# Nanobody interface with the acetolactate synthase small subunit

The target was the acetolactate synthase small subunit from Coriobacteriia.

Target sequence, possibly a single domain: MDKVLSVENFTLSIIVANRAGALSRVTGLFSRRGYNIDTLTVSPMVEDVTMSRIIMTSSGDEATRKQIIKQLDKLFDVKEVKLI

Starting nanobody, numbered sequentially along the chain: EVQLVESGGGLVQPGGSLRLSCAASGGDSSLPAVGWFRQAPGKEREFVAAIDTIIDYTAYADSVKGRFTISADNSKNTAYLQMNSLKPEDTAVYYCAKIYPFGRFDWGQGTLVTVSS

The predicted pose of the binder on its target:
């Protein structure tokens, strides 16, 4: 029997270009769509000082998780999104 | 507000060595990510080296790899740049920077390094 996948916690690694408003655009995607942000940590990338890394935890079923990744990938500032 | 003070610059002959220091004080003086940049006369400021002290990861510009070594001493809130095999092309004002996410930096005042015979 296939069921709707259970809501699970997941963690994303998001690499963004260092542009004004990049963090706001990433978090705004979540607020506009009603997605929850459980934790959010930002750090610089010393291997490329023009970019930053956002580590974000959220919750949702598989369909929600895939949609979040798809929408994040469309943001101009976002260079990479990975489920970790 | 954190204050960064560079020291150790000076005049050195080609092939020589210098060690630069960057001491952080005031405000949040921790250095989770810190780097060195340089600016030669008439040129743009360029990246030299950086260290992420949390994961012990270092990055270098190609022009200095193998000659320069960045390190940090978290107990002293101080970063270092060991510069060996110096060349005239290394002549510049060297700036230490505390590196923040999203392209924000807190800069030191700079220390002049001159490599000349």
């Amino acid at each position: 029997m296939d069921k709707v996948l259970s809501v699970e916690n997941f963690t994303l690694s998001i690499i963004v270009a260092n542009r004004a408003g990049a963090l706001s655009r990433v978090t705004g995607l979540f607020s506009r769509r009603g997605y929850n942000i459980d934790t959010l940590t930002v750090s610089p990338m010393v291997e490329d000082v023009t970019m930053s890394r956002i580590i974000m935890t959220s919750s949702g079923d598989e369909a929600t998780r895939k949609q979040i990744i798809k929408q994040l990938d469309k943001l101009f500032d976002v260079k990479e999104v990975k489920l970790i | 507000e954190v204050q960064l003070v560079e020291s150790g610059g000076g005049l050195v002959q080609p092939g020589g060595s210098l060690r630069l220091s960057c001491a952080a004080s005031g405000g949040d003086s921790s250095l989770p990510a810190v780097g060195w940049f340089r600016q030669a006369p008439g040129k743009e400021r360029e990246f030299v080296a950086a260290i992420d002290t949390i994961i012990d990861y270092t990055a270098y510009a190609d022009s200095v790899k193998g000659r320069f070594t960045i390190s940090a001493d978290n107990s002293k809130n101080t970063a270092y740049l060991q510069m060996n095999s110096l060349k005239p092309e290394d002549t510049a004002v060297y700036y230490c920077a505390k590196i923040y996410p999203f392209g924000r930096f807190d800069w030191g005042q700079g220390t002049l390094v001159t490599v000349s015979s």

All structures and binding outcomes described here were computed rather than measured.

## The CDR3 loop and the CDR2 edge

The first mutant carried G103->F in the binder's CDR3, where glycine had only grazed target N18 and S52. It ranked far worse than the starting design, and no bound arrangement could be modelled with confidence. The loop may have lacked room for a ring, or needed a backbone shape that glycine adopts most easily.

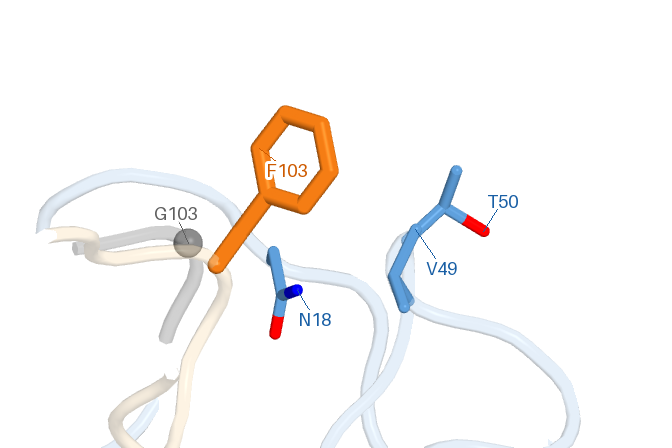
G103->F is laid onto the earlier design's pose, with the old side chain in gray, the new one in orange and target N18, V49 and T50 in blue. In every panel, a dashed line is a polar contact in that particular model; only those that persist from model to model count as bonds in the text.

In CDR2, Y57->K replaced a tyrosine that lay against target V46 and E47. This edit was predicted to boost binding, and the mutant became the working design. Lysine kept both contacts and added a salt bridge to E47. It probably suited the spot because its hydrocarbon stem could cover the valine while its charged tip met the glutamate.

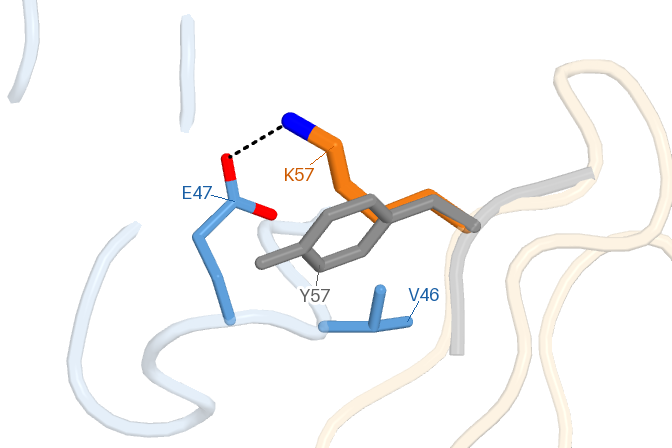
Y57->K is shown beside target V46 and E47.

The next mutant combined I51->G in CDR2 with P101->T in CDR3. The isoleucine had hardly reached target V46, whereas the proline rested on target V42, S43 and P44, a stretch of strand. Together the edits were predicted to be harmful. Threonine touched the same stretch, but binder F102 lost contact with target I54. Either a looser CDR3 or the loss of isoleucine's support within the nanobody could have been responsible.

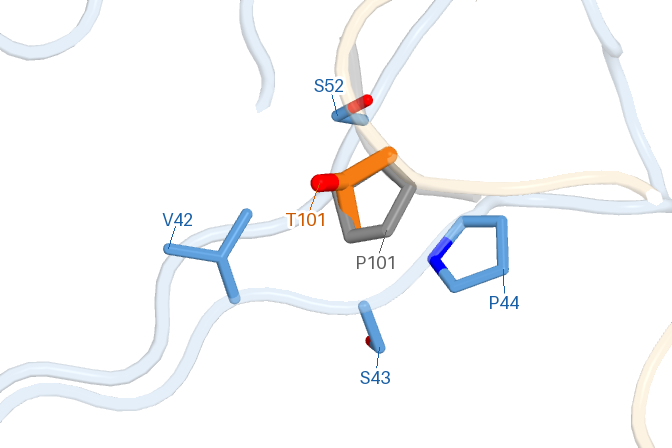
P101->T is shown with target V42, S43, P44 and S52.

P101->A changed only the proline lying along target V42, S43 and P44. The edit was predicted to be neutral, and the working design kept proline. Alanine preserved those contacts, suggesting that a small nonpolar side chain was enough and that the ring itself was dispensable.

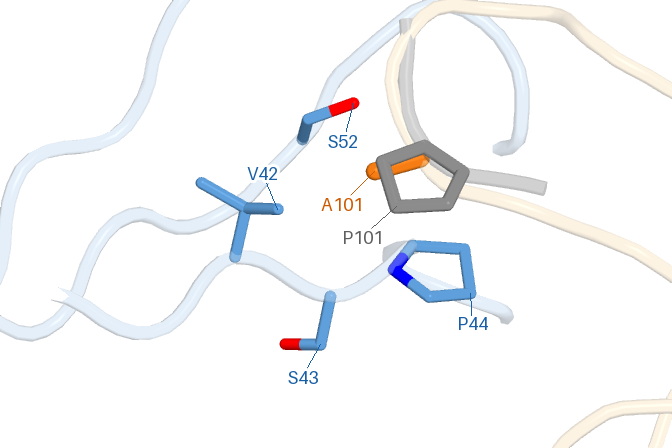
Target V42, S43, P44 and S52 are drawn around P101->A.

F102->Y added a hydroxyl to the CDR3 phenylalanine, which nestled among target V16, L23, V42, S52 and I54 and made a backbone hydrogen bond to S52. The mutant ranked worse. Tyrosine retained V42 and S52 and added a backbone hydrogen bond to target N18, but lost V16, L23 and I54. This largely hydrophobic pocket probably accommodated the longer, more polar side chain poorly.

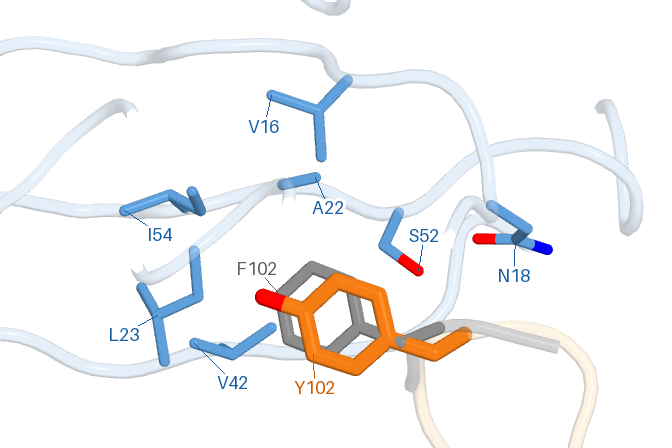
F102->Y appears among target V16, N18, A22, L23, V42, S52 and I54.

## Around target P44 and V46

A50->F put a large ring in place of the CDR2 alanine whose methyl group met target V46. It was predicted to be strongly deleterious. No reliable complex emerged, so the new contacts were uncertain. A plausible explanation was that the ring overfilled the space between the nanobody and the target loop.

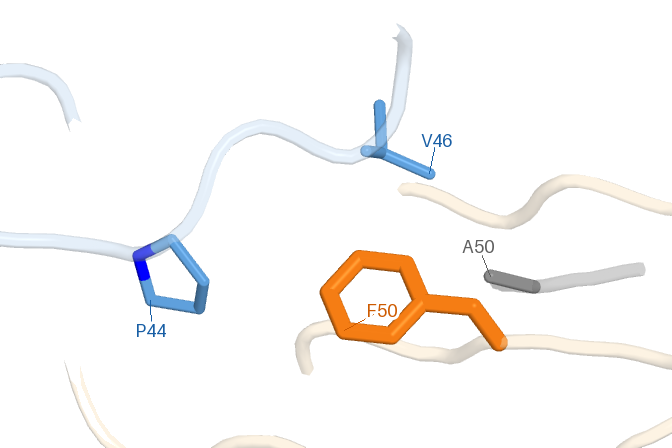
A50->F is shown near target P44 and V46.

P101->V and F102->Y were then made together, changing the proline on target V42, S43 and P44 and the phenylalanine in the adjoining pocket. The pair was expected to reduce affinity. Valine maintained the strand contacts, while tyrosine again gained a backbone bond to target N18 and gave up V16, L23 and I54. Since tyrosine had been unfavorable alone, valine's share remained unclear.

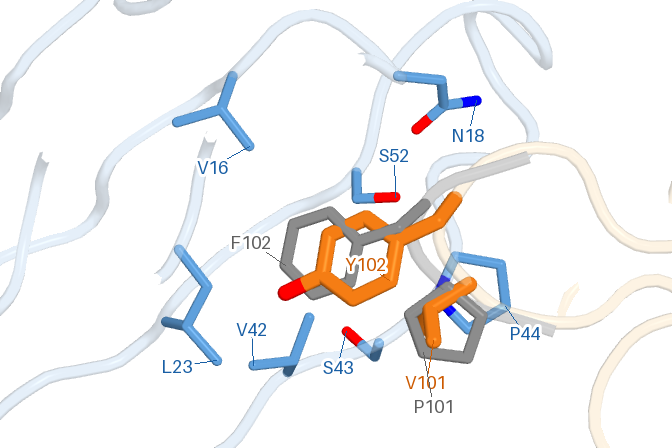
P101->V and F102->Y are shown with target V16, N18, L23, V42, S43, P44 and S52.

Another CDR3 mutant paired Y100->D with G103->Q, at positions that had only brushed target P44 and N18, respectively. It ranked worse than the working design. Both new residues made just glancing contact with N18. Elsewhere, binder A33, A59 and F102 picked up target P44, V46 and A22, respectively, while binder D52 lost V46. These scattered changes did not explain the result or single out either edit.

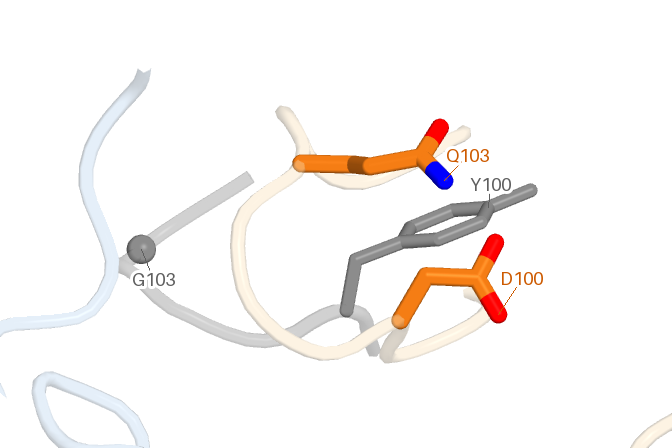
Y100->D and G103->Q are shown with the old binder laid onto the new pose and no target residue near enough to draw.

A33->V in CDR1 came with A50->G in CDR2. Binder A33 had been at the limit of contact with target P44 and V46, and binder A50 had sat against V46. The combination was predicted to be beneficial, and both edits joined K57 in the working design. V33 now packed against P44, and although G50 largely let go of V46, binder A59 gained that contact. Adding bulk at one position while removing it at the other may have let the surfaces settle together, but neither edit was tested alone.

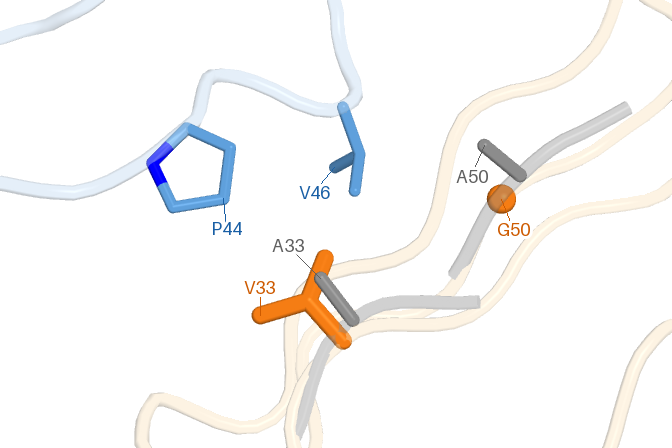
A33->V and A50->G appear beside target P44 and V46.

## CDR3 along the target strand and N18

G103->M introduced a long, flexible side chain where the binder's glycine had scarcely met target N18. The edit was predicted to diminish binding sharply, even though methionine made contact with target N18 and T50. As with phenylalanine at this position, the likely cost lay in crowding or strain in the loop, which the added packing could not repay.

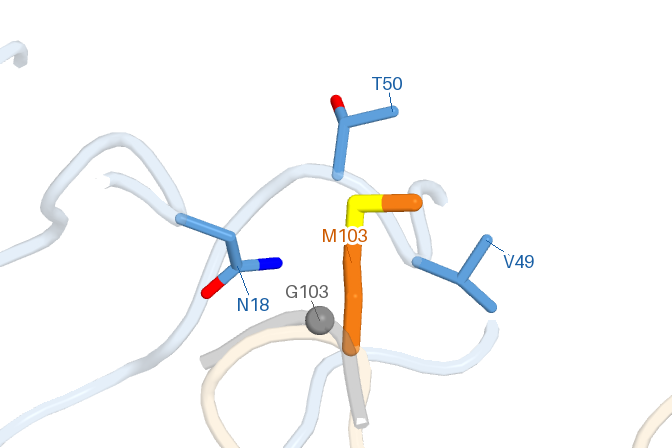
G103->M is drawn with target N18, V49 and T50.

With P101->I, a larger, branched residue replaced the proline on target V42, S43 and P44. This mutant ranked worse. Isoleucine reached the same residues, and the backbone of binder F102 gained a hydrogen bond to target N18, so the contacts offered no clear cause. Given that alanine had been tolerated, excess bulk or branching close to the backbone seemed a reasonable inference.

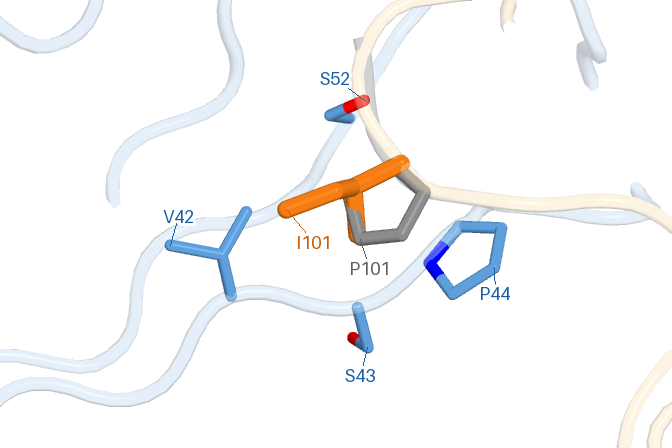
P101->I is shown against target V42, S43, P44 and S52.

P101->L and F102->S together altered the binder's contact with the target strand and the ring held among target V16, L23, V42, S52 and I54. They were expected to reduce affinity greatly. Leucine stayed on the strand and made a backbone hydrogen bond to target N18, but serine lost the pocket contacts and the nanobody shifted. Binder K57 lost its packing on target V46 and its salt bridge, framework F47 moved from target V49 to V46 and E47, and binder D52 formed a hydrogen bond to target S43. Emptying the pocket probably removed an anchor, although the leucine may also have contributed.

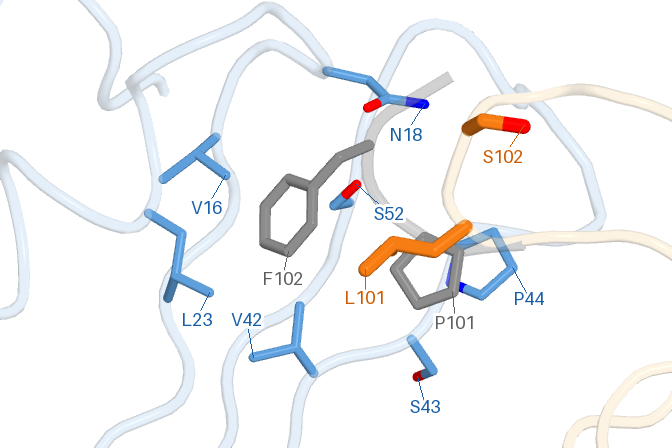
P101->L and F102->S appear with target V16, N18, L23, V42, S43, P44 and S52.

G50->A restored alanine where the binder's glycine had only skimmed target V46, while P101->V replaced the proline on target V42, S43 and P44. The two edits were predicted to be deleterious. Alanine regained V46, valine held the strand contacts, and binder F102 added a backbone bond to target N18. The methyl group may have disturbed the fit around V33, or valine may have shared isoleucine's branching problem; the mutant could not distinguish these possibilities.

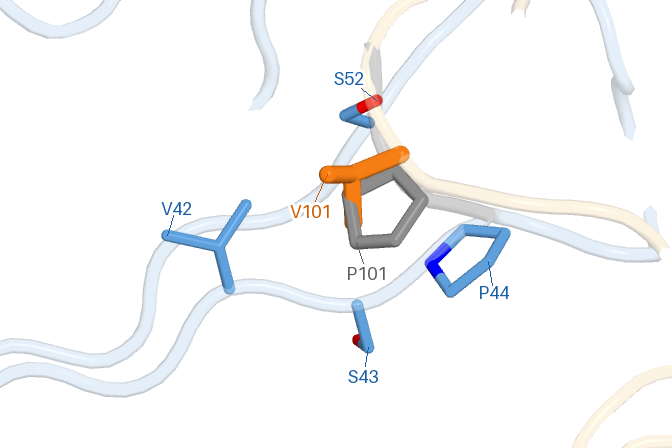
P101->V is drawn beside target V42, S43, P44 and S52.

## The hydrophobic pocket and neighboring loops

F102->Y was made again, now in the working design containing V33 and G50, where phenylalanine still touched target V16, L23, V42, S52 and I54. Here too it was predicted to diminish binding. Tyrosine kept L23 this time, along with V42 and S52, and its backbone bonded to target N18 and S52, but V16 and I54 were lost. The same outcome in both settings supported the idea that the hydroxyl was a poor match for the pocket.

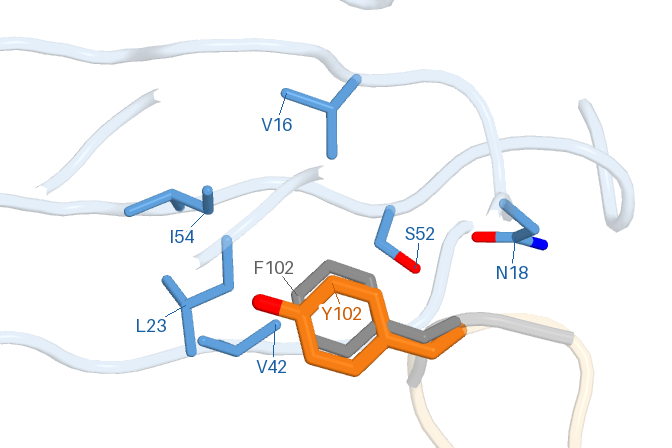
Target V16, N18, L23, V42, S52 and I54 are shown around F102->Y.

Y100->L and G103->S changed the CDR3 residues that lay at the fringes of target P44 and N18, respectively. The resulting mutant ranked worse. Leucine remained marginal to P44, whereas serine packed against N18 and formed hydrogen bonds to it and to the backbone of target V49. Those bonds may not have offset the cost of displacing water or losing glycine's flexibility. The tyrosine might also have helped to shape the loop.

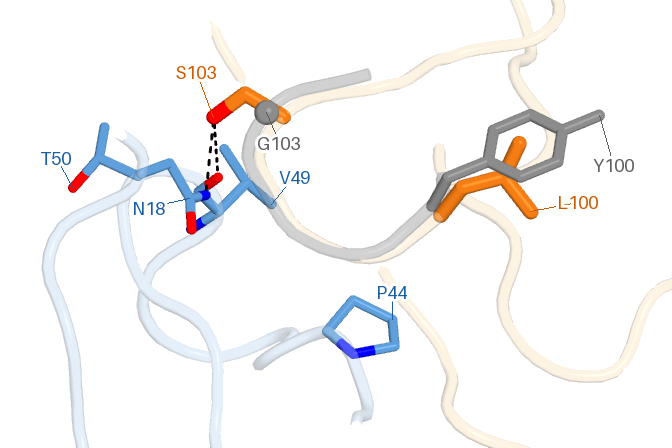
Y100->L and G103->S are shown with target N18, P44, V49 and T50.

K57->F in CDR2 was combined with F105->K in CDR3. Binder K57 had lain on target V46 and E47 and paired with the latter's charge, while binder F105 had only slight contact with target V49. The combination was predicted to be very harmful. F57 retained the packing without the salt bridge, and K105 found no consistent partner on the target. Losing the charge pair probably mattered, in keeping with Y57->K, but a charge at position 105 could also have unsettled CDR3.

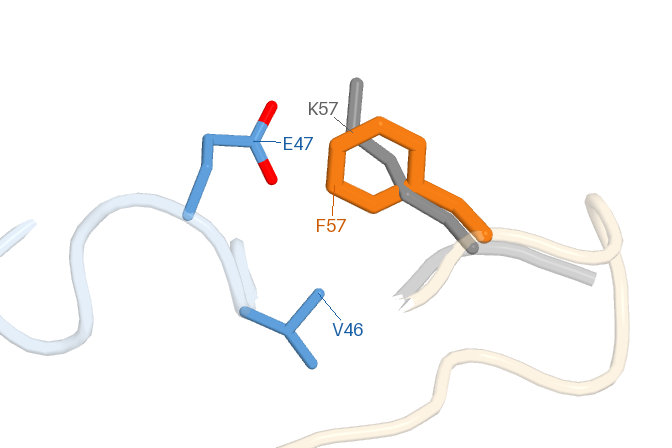
K57->F appears next to target V46 and E47.

P101->G removed the binder side chain that covered target V42, S43 and P44. The mutant ranked far worse. Glycine made only faint contact with target N18, P44 and S52, although binder F102 gained a backbone bond to N18. The contrast with alanine suggested that this position needed at least a methyl group, to meet the strand, restrain the loop or both.

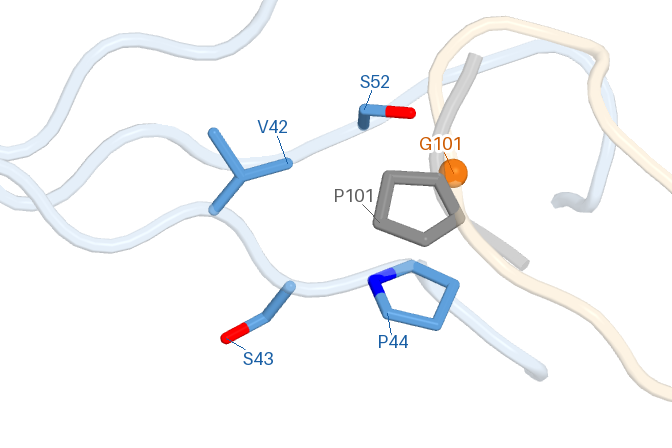
P101->G is shown with target V42, S43, P44 and S52.

F102->L put a smaller, aliphatic side chain in place of the ring that contacted target V16, L23, V42, S52 and I54. The edit was expected to enhance affinity and entered the working design. Leucine packed against just L23 and V42 and kept the backbone hydrogen bond to S52, so the contacts alone did not account for the gain. It may have fitted the pocket with less strain while remaining fully nonpolar.

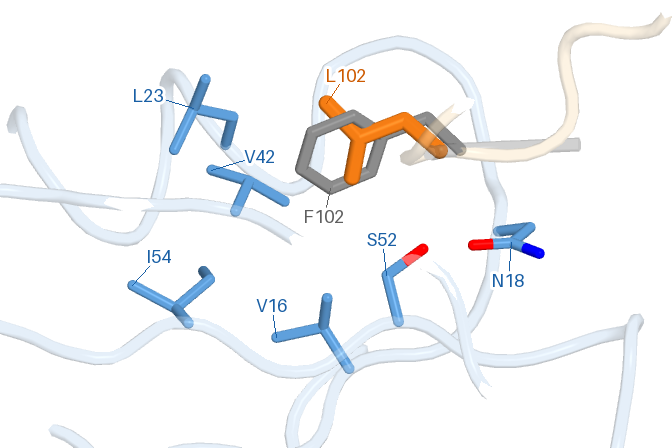
F102->L is drawn among target V16, N18, L23, V42, S52 and I54.

## The interface as a whole

The best design overall carried A33->V, A50->G, Y57->K and F102->L. It ranked far better than the starting nanobody, and its interface was modelled with confidence.

Final sequence: EVQLVESGGGLVQPGGSLRLSCAASGGDSSLPVVGWFRQAPGKEREFVAGIDTIIDKTAYADSVKGRFTISADNSKNTAYLQMNSLKPEDTAVYYCAKIYPLGRFDWGQGTLVTVSS

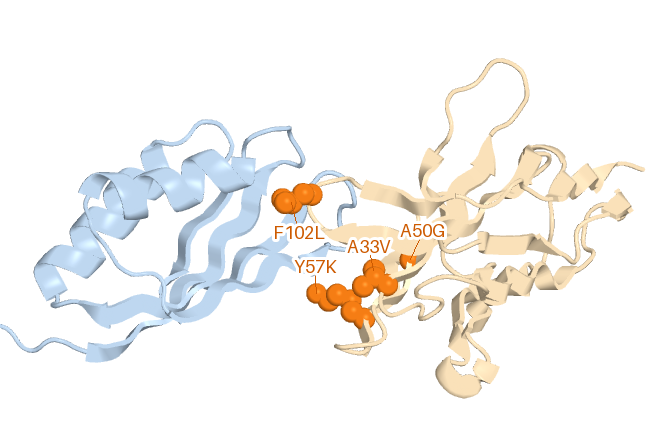
The whole final complex is shown with the target in pale blue, the binder in pale orange and the side chains that differ from the start as orange spheres.

The predictions favored a compact, nonpolar CDR3 tip. At binder position 102 they preferred leucine, lying against target L23 and V42 with a backbone bond to S52, over phenylalanine, and phenylalanine over tyrosine. At position 101 they favored proline or alanine on the target's V42 to P44 strand, with glycine apparently too small or flexible and isoleucine too bulky. Glycine remained the preferred residue at 103, where every mutant carrying a replacement ranked worse.

Beyond that tip, the predictions favored lysine at binder position 57 to pair with target E47, and the combination of V33 on target P44 with glycine at 50. Binder I99 also covered P44, binder D52 and A59 met target V46, and framework F37 and F47 met target V49, though none of these supporting positions was varied.

The predictions argued against bulky residues at binder positions 50 and 103, polar side chains in the pocket at 102, and giving up the charge at 57. Extra hydrogen bonds to target N18 repeatedly appeared in mutants that ranked worse, so side chains of suitable size and chemistry were a better guide to predicted affinity than added contacts.